Changes to a nanobody directed at a bacterial IS200/IS605 family transposase

Target sequence: MAGKHISLLVHFVWSTSDREPWITHDMTDELYKYIGGVFRNKKASLLAAGCMSDHVHLYASLPSTISLAEAVNAVKANSSRWIHEEFRNRKGFAWQEGYGAFSVSKSSEENVIRYIEHQEEHHRRRDFKSEFVELLDRHEIEYDKRYIWK

Starting nanobody, numbered sequentially along the chain: QVQLQESGGGLVQAGGSLRLSCAASGRDSSKYDMGWFRQAPGKEREFVATIREIRDITYYTDSVKGRFTISRDNAKNTVYLQMNSLKPDDTAVYYCAARDPLLAGAFRPSSVDYWGQGTQVTVSS

Co-folded model of the target and the binder:
């Protein structure tokens, strides 16, 4: 195999469908472990995770052999099925269709992990929509307001 | 199957330094997320520092950042906590901890697979 020397570090962010508050504290450790397993099956590594009741942040190292869309689809499909199977009172659970993905430099890694793991502190004064727009603006990503929340 | 033994605690004056050691046995500690927690009297056990299995990423609680340094020596299967500029508020029982490195959330007491027995650190004013 040709020598590849890559660092592909991604901060993923997405919400539950309609930002419904499906995610509770009692499920988060198992949810992160499950998602970590899904990433590992795709030759990726989940490095940090955090969430609120209506959205998740995932920091992952990706191989060069899969697309962002493949990774996200695998995580969403498998974790949604897992939630339905393990938590019978979550029949209505669904993720939004869209996602955010933001590249992370190695020098920023510790700050990203701190941010992701302290979600409750960050959301005392602002909601997911405000947070997501700030991430898009910080990365200078143009967006269409009609489609950003789908 | 992992046994963790802390050492290096004791009484020290404010501004002083201590180095805690956590000797692991039974399994290779380099295969785990390792960390230190502490518990002051009447308080819950709180996170202090971690050195994660993946790339030895380190992370500290805000109150110790810049004063404490976590490290590991894989040849000795030992994790260290260098504590400098100690304050009376650092007085606590310090616990070594190991968790499954596949668990990606914040390093909480509930996510710990193996605990040490603890070592007392007392910082006098």

All structures are computed, and each change's effect on binding is likewise predicted rather than measured.

The first candidate combines Tyr59→Phe in CDR2 with Ala106→Pro in CDR3. Tyr59 packs against the target's Arg114 and His118, hydrogen-bonding to the latter, while Ala106 rests on target Glu117. Predicted affinity is higher, and this becomes the template. Phe59 lies against target Glu110 and Ile113, Pro106 stays on Glu117, and the binder's Arg52 loses a hydrogen bond to the target's Leu47 backbone. A less polar ring or a stiffer loop could be responsible.

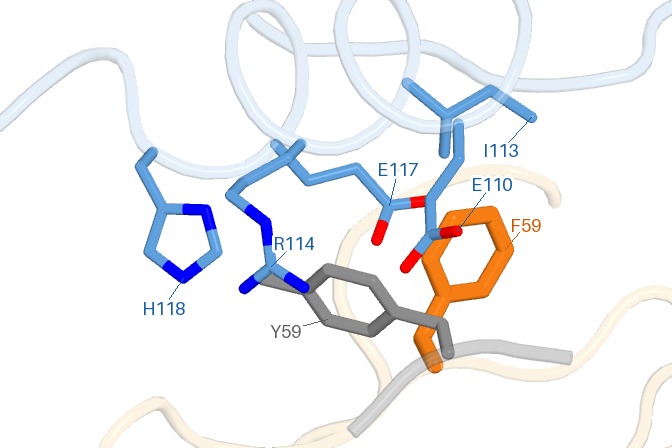
Tyr59→Phe near target Ile113, Arg114 and His118, with the old side chain gray, the new one orange and target residues blue. These views use one predicted model apiece and draw its polar contacts as dashes; the description keeps to bonds found in a majority of the models.

The next pairs Arg55→Tyr in CDR2 with Pro106→Ala. Arg55 forms a salt bridge with target Glu109, close to the like-charged Lys106, and Pro106 contacts Glu117. The predicted loss is large. No reliable binding mode emerges, so the effects of the new ring and the restored alanine cannot be separated.

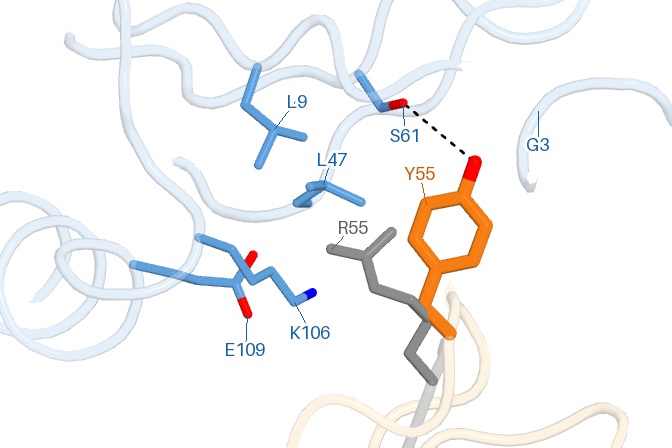
Arg55→Tyr near target Leu47, Lys106 and Glu109.

Asp100→Arg and Gly105→Arg both fall in CDR3. Asp100 has no stable contact in the template, and Gly105 grazes target Tyr32, Ala49 and Glu117. Predicted binding is weaker. Arg100 finds no steady partner, and although Arg105 pairs with target Asp29, the nanobody shifts, breaking the Arg55 salt bridge and lifting its Ala104 off target Leu46 and Ala48. Accommodating a long side chain at 105 may cost more than the new ion pair returns.

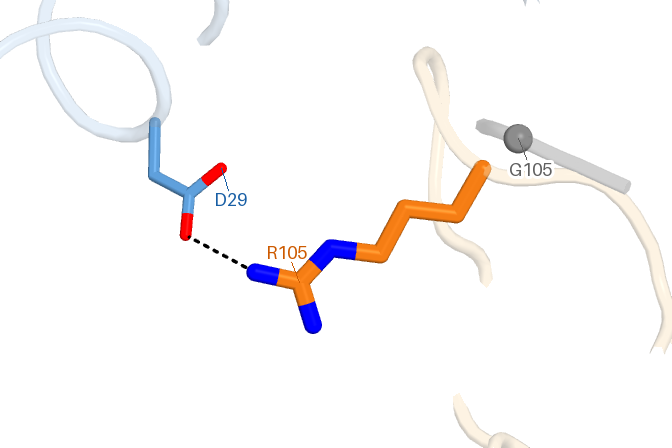
Gly105→Arg beside target Asp29, with the old binder superposed on the new pose.

Leu102→Tyr and Ser111→Phe alter CDR3 residues that only brush the target, at Arg40 and Asp29 respectively. Predicted affinity is much lower. The complex cannot be modelled with confidence; one or both rings may be too bulky here.

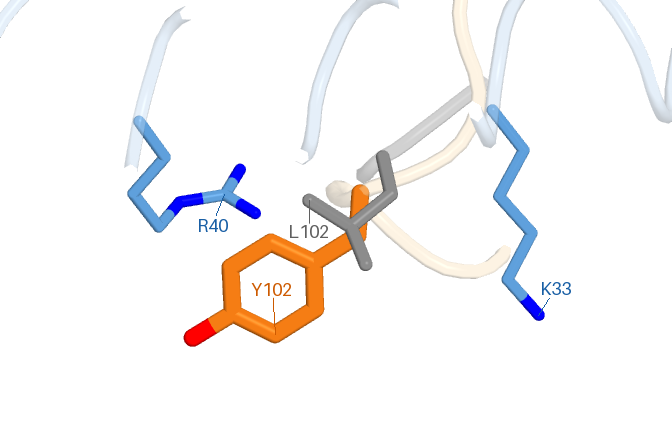
Leu102→Tyr near target Lys33 and Arg40, with the variant superposed on the earlier pose.

Leu102→Ser alone replaces the same leucine at the edge of target Arg40. A predicted gain makes this the template. Ser102 only skims target Arg40 and Leu46, but in CDR2 Thr58 gains a backbone hydrogen bond to target Arg114, and Phe59 trades Ile113 for His118. Removing a poorly buried hydrophobic group may let the nanobody settle differently.

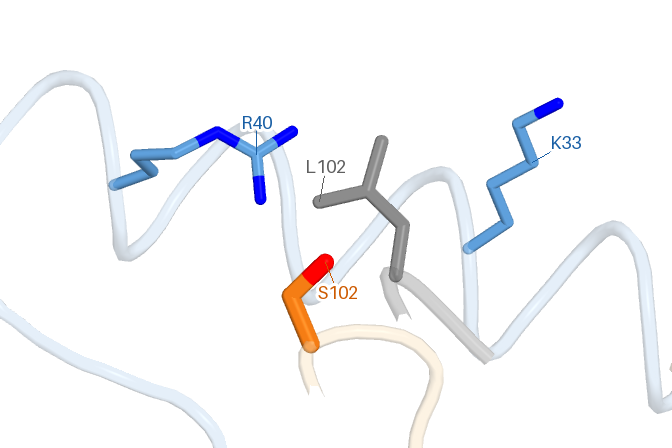
Leu102→Ser near target Lys33 and Arg40.

Arg52→Ser changes the CDR2 residue that forms a salt bridge with target Glu117. The result is far weaker predicted binding. No dependable pose is found, consistent with the ion pair being an anchor that a short, neutral serine cannot replace.

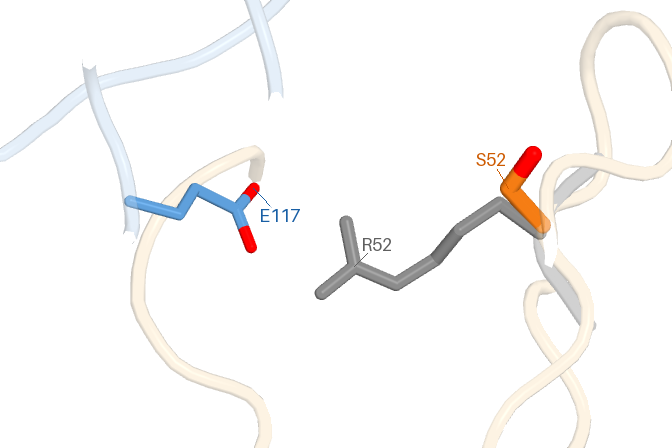
Arg52→Ser near target Glu117, with the variant superposed on the earlier pose.

Ser102→Thr is tested with Pro106→Asn. Ser102 lightly touches target Arg40 and Leu46, as Pro106 does Tyr32, Ala49 and Glu117. Predicted affinity is lower. Thr102 retains only a faint contact with Leu46, and Asn106 with Glu117. These small differences explain little, though losing proline's backbone restraint could matter.

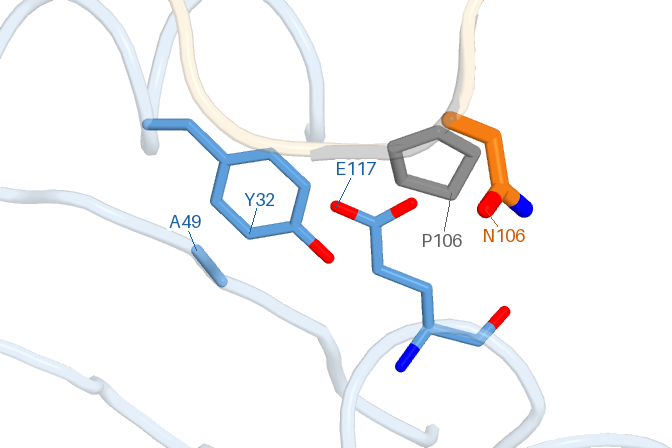
Pro106→Asn near target Tyr32, Ala49 and Glu117.

Phe59→Ser removes the ring lying against target Arg114 and His118. A large predicted loss follows. Ser59 makes no lasting contact, the Thr58 hydrogen bond disappears, and the binder's Ile54 leaves target Glu109 and Ile113. The ring appears to seat much of CDR2 against this helical surface.

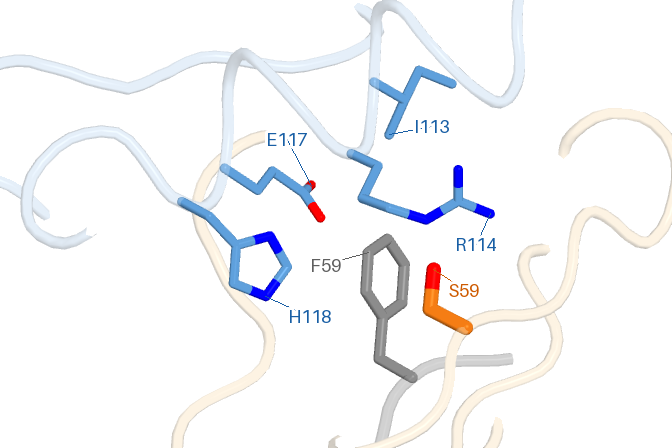
Phe59→Ser near target Ile113, Arg114, Glu117 and His118.

Gly105→Gln adds a side chain where the loop passes close to target Tyr32, Ala48, Ala49 and Glu117. Predicted binding is much weaker. The candidate has no well-defined pose, suggesting that space is tight or that the loop needs a backbone shape that glycine adopts most easily.

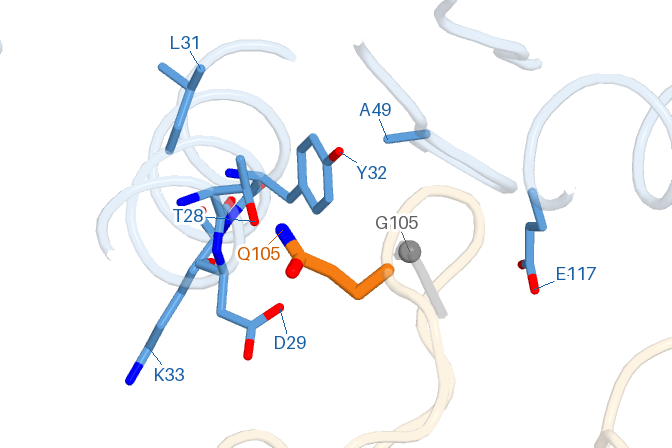
Gly105→Gln near target Tyr32, Ala49 and Glu117, with the variant superposed on the earlier pose.

Thr58→Ala and Phe59→Thr change neighbors that respectively make a backbone hydrogen bond to target Arg114 and pack against Arg114 and His118. Predicted affinity is far lower. The nanobody moves, leaving Ala58 barely in reach of target Glu110, and Thr59 of Glu110 and Ile113. New salt bridges from the binder's Lys65 to Glu110 and Asp100 to Lys33 do not compensate. The missing ring is a likely cause, given the serine result.

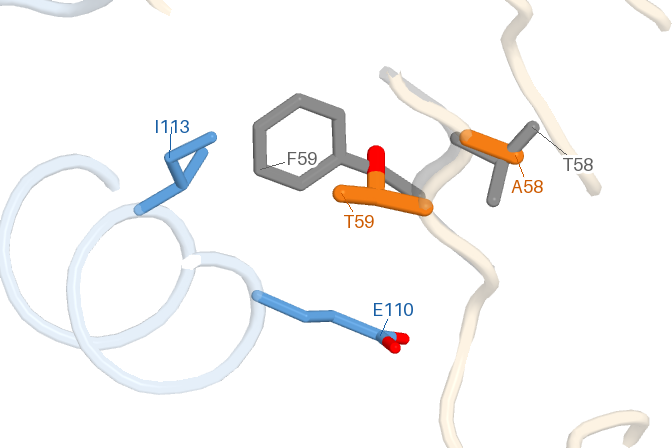
Thr58→Ala and Phe59→Thr near target Glu110 and Ile113, with the old binder superposed on the new pose.

Arg52→Lys with Phe59→Tyr alters both the partner of target Glu117 and the ring on Arg114 and His118. The predicted loss is large. Lys52 keeps the salt bridge and also packs against target Ile113, while Tyr59 stays on His118, leaves Arg114 and hydrogen-bonds to Glu121. The hydroxyl may draw the ring out of position, but the contacts do not clearly account for so great a drop.

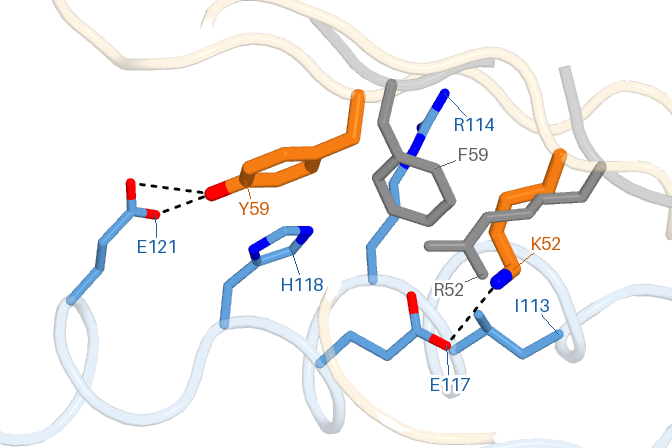
Arg52→Lys and Phe59→Tyr near target Arg114, Glu117, His118 and Glu121.

Arg52→Lys is then combined with Gly105→Asn, changing the residue paired with target Glu117 and the glycine beside Tyr32, Ala48, Ala49 and Glu117. Binding is predicted to be far weaker. No trustworthy complex is obtained. This resembles the glutamine result at 105, although the lysine may contribute.

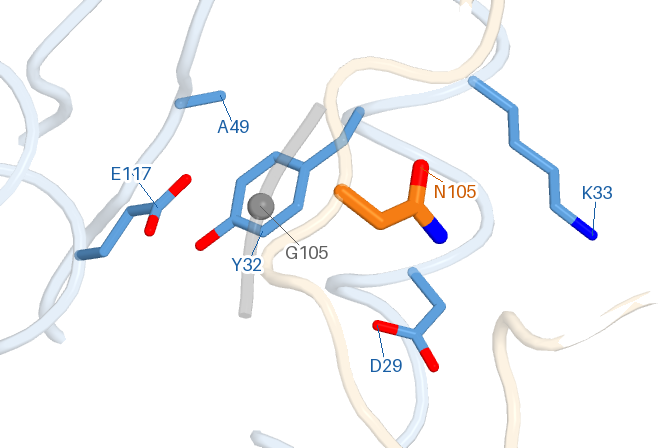
Gly105→Asn near target Tyr32, Ala49 and Glu117.

Pro101→Gly and Leu103→Val lie in CDR3, where Pro101 has no consistent contact and Leu103 packs against target Lys33. Predicted affinity is higher, and the candidate becomes the template. Neither new residue touches the target steadily, so contacts do not explain the gain. A more flexible, less bulky segment may help the rest of the loop to fit.

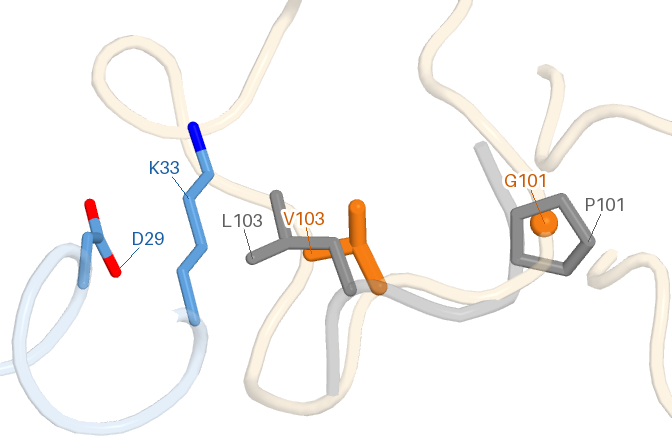
Pro101→Gly and Leu103→Val near target Asp29 and Lys33.

Arg52→Lys and Arg55→Leu replace the salt-bridge partners of target Glu117 and Glu109; Arg55 also hydrogen-bonds to the target's Lys106 backbone. Predicted affinity is essentially unchanged, and the template is retained. Lys52 preserves its salt bridge, Leu55 packs against Glu109 and Glu110, and the binder's Gly105 and Arg108 gain hydrogen bonds to target Glu117 and His25. Lysine is thus tolerated at 52 in this setting, and packing can apparently stand in for charge at 55.

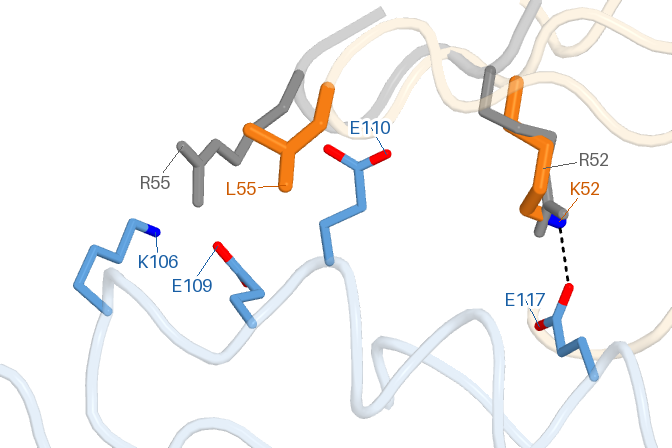
Arg52→Lys and Arg55→Leu near target Lys106, Glu109, Glu110 and Glu117.

Phe59→Gln puts an amide in place of the ring on target Arg114 and His118. Predicted binding is weaker. Gln59 hydrogen-bonds to target Glu117, and the binder's Ile54 gains contact with Leu47. The polar bond seems only a partial substitute for a broad aromatic face.

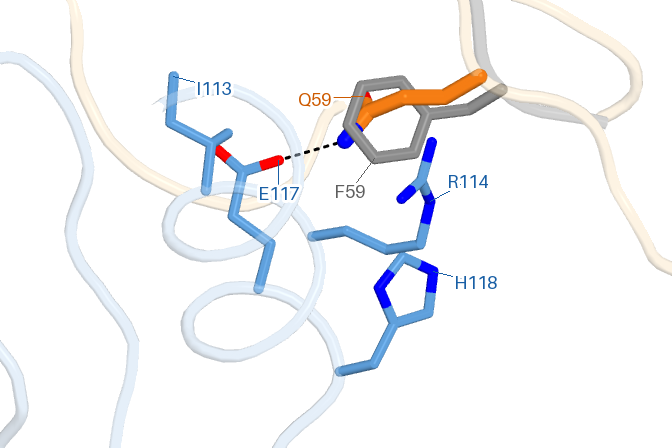
Phe59→Gln near target Arg114, Glu117 and His118.

Ile54→Val and Arg108→Ser shorten a residue in each loop. Ile54 packs against target Glu109 and Ile113, while Arg108 hydrogen-bonds to Thr28 and forms a salt bridge with Asp29. The outcome is a predicted loss. Val54 keeps only Ile113, and Ser108 offers a neutral hydrogen bond to Asp29. Reduced packing, the lost charge or both may be responsible.

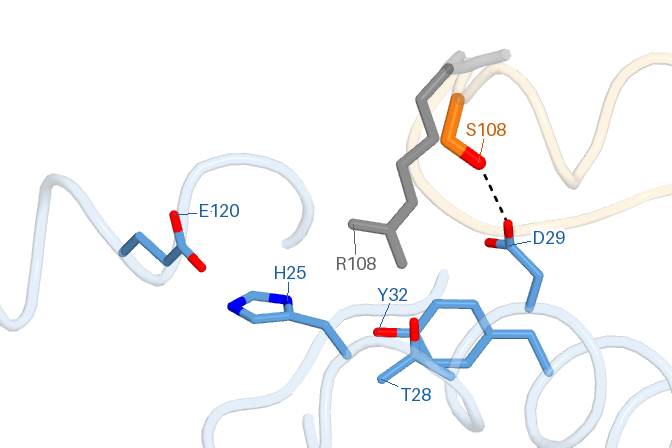
Arg108→Ser near target Thr28, Asp29 and Tyr32.

Phe59→Val and Val103→Thr change the ring on target Arg114 and His118 and a residue with no stable contact. Predicted affinity is much lower. Thr103 also lacks a partner, Val59 merely grazes target Ile113, and the binder's Ile54 moves from Ile113 to Leu47. Position 59 is the likelier cause, suggesting that hydrophobicity without the ring's reach is insufficient.

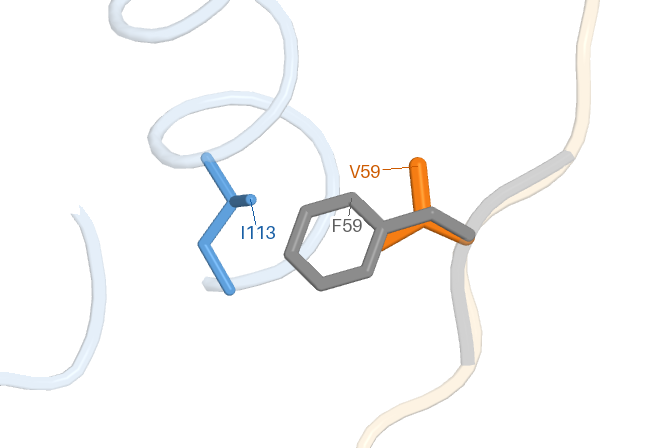
Phe59→Val near target Ile113, with the old binder superposed on the new pose.

The best design carries Tyr59→Phe, Pro101→Gly, Leu102→Ser, Leu103→Val and Ala106→Pro. Its interface is modelled with confidence, and its predicted affinity is far higher than that of the starting nanobody.

Final sequence: QVQLQESGGGLVQAGGSLRLSCAASGRDSSKYDMGWFRQAPGKEREFVATIREIRDITFYTDSVKGRFTISRDNAKNTVYLQMNSLKPDDTAVYYCAARDGSVAGPFRPSSVDYWGQGTQVTVSS

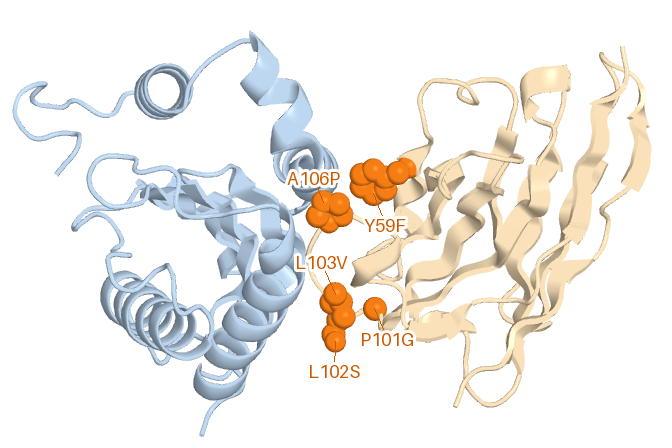
The final complex, with the target pale blue, the binder pale orange and side chains that differ from the start as orange spheres.

Against this target, the predictions favor a CDR2 anchored on the helical surface from Glu109 to His118. The clearest needs are phenylalanine at binder position 59, against target Arg114 and His118, and a long positive side chain at 52, facing Glu117. Ile54 and Ile57 add packing and Thr58 a backbone hydrogen bond, while 55 accepts arginine or, alongside Lys52, leucine.

In CDR3, the favored design has Ala104 on the target's strand residues Leu46 and Ala48, glycine at 105, Pro106 against Tyr32 and Glu117, and Arg108 and Ser110 engaging Asp29. Serine is preferred to leucine at 102, whereas the support for Gly101, Val103, Pro106, Ile54 and Arg108 comes only from paired changes. The predictions argue against removing the ring at 59 or the charge at 52, adding a side chain at 105, or placing aromatics at both 102 and 111, and new polar contacts do not make up for displaced packing in these candidates.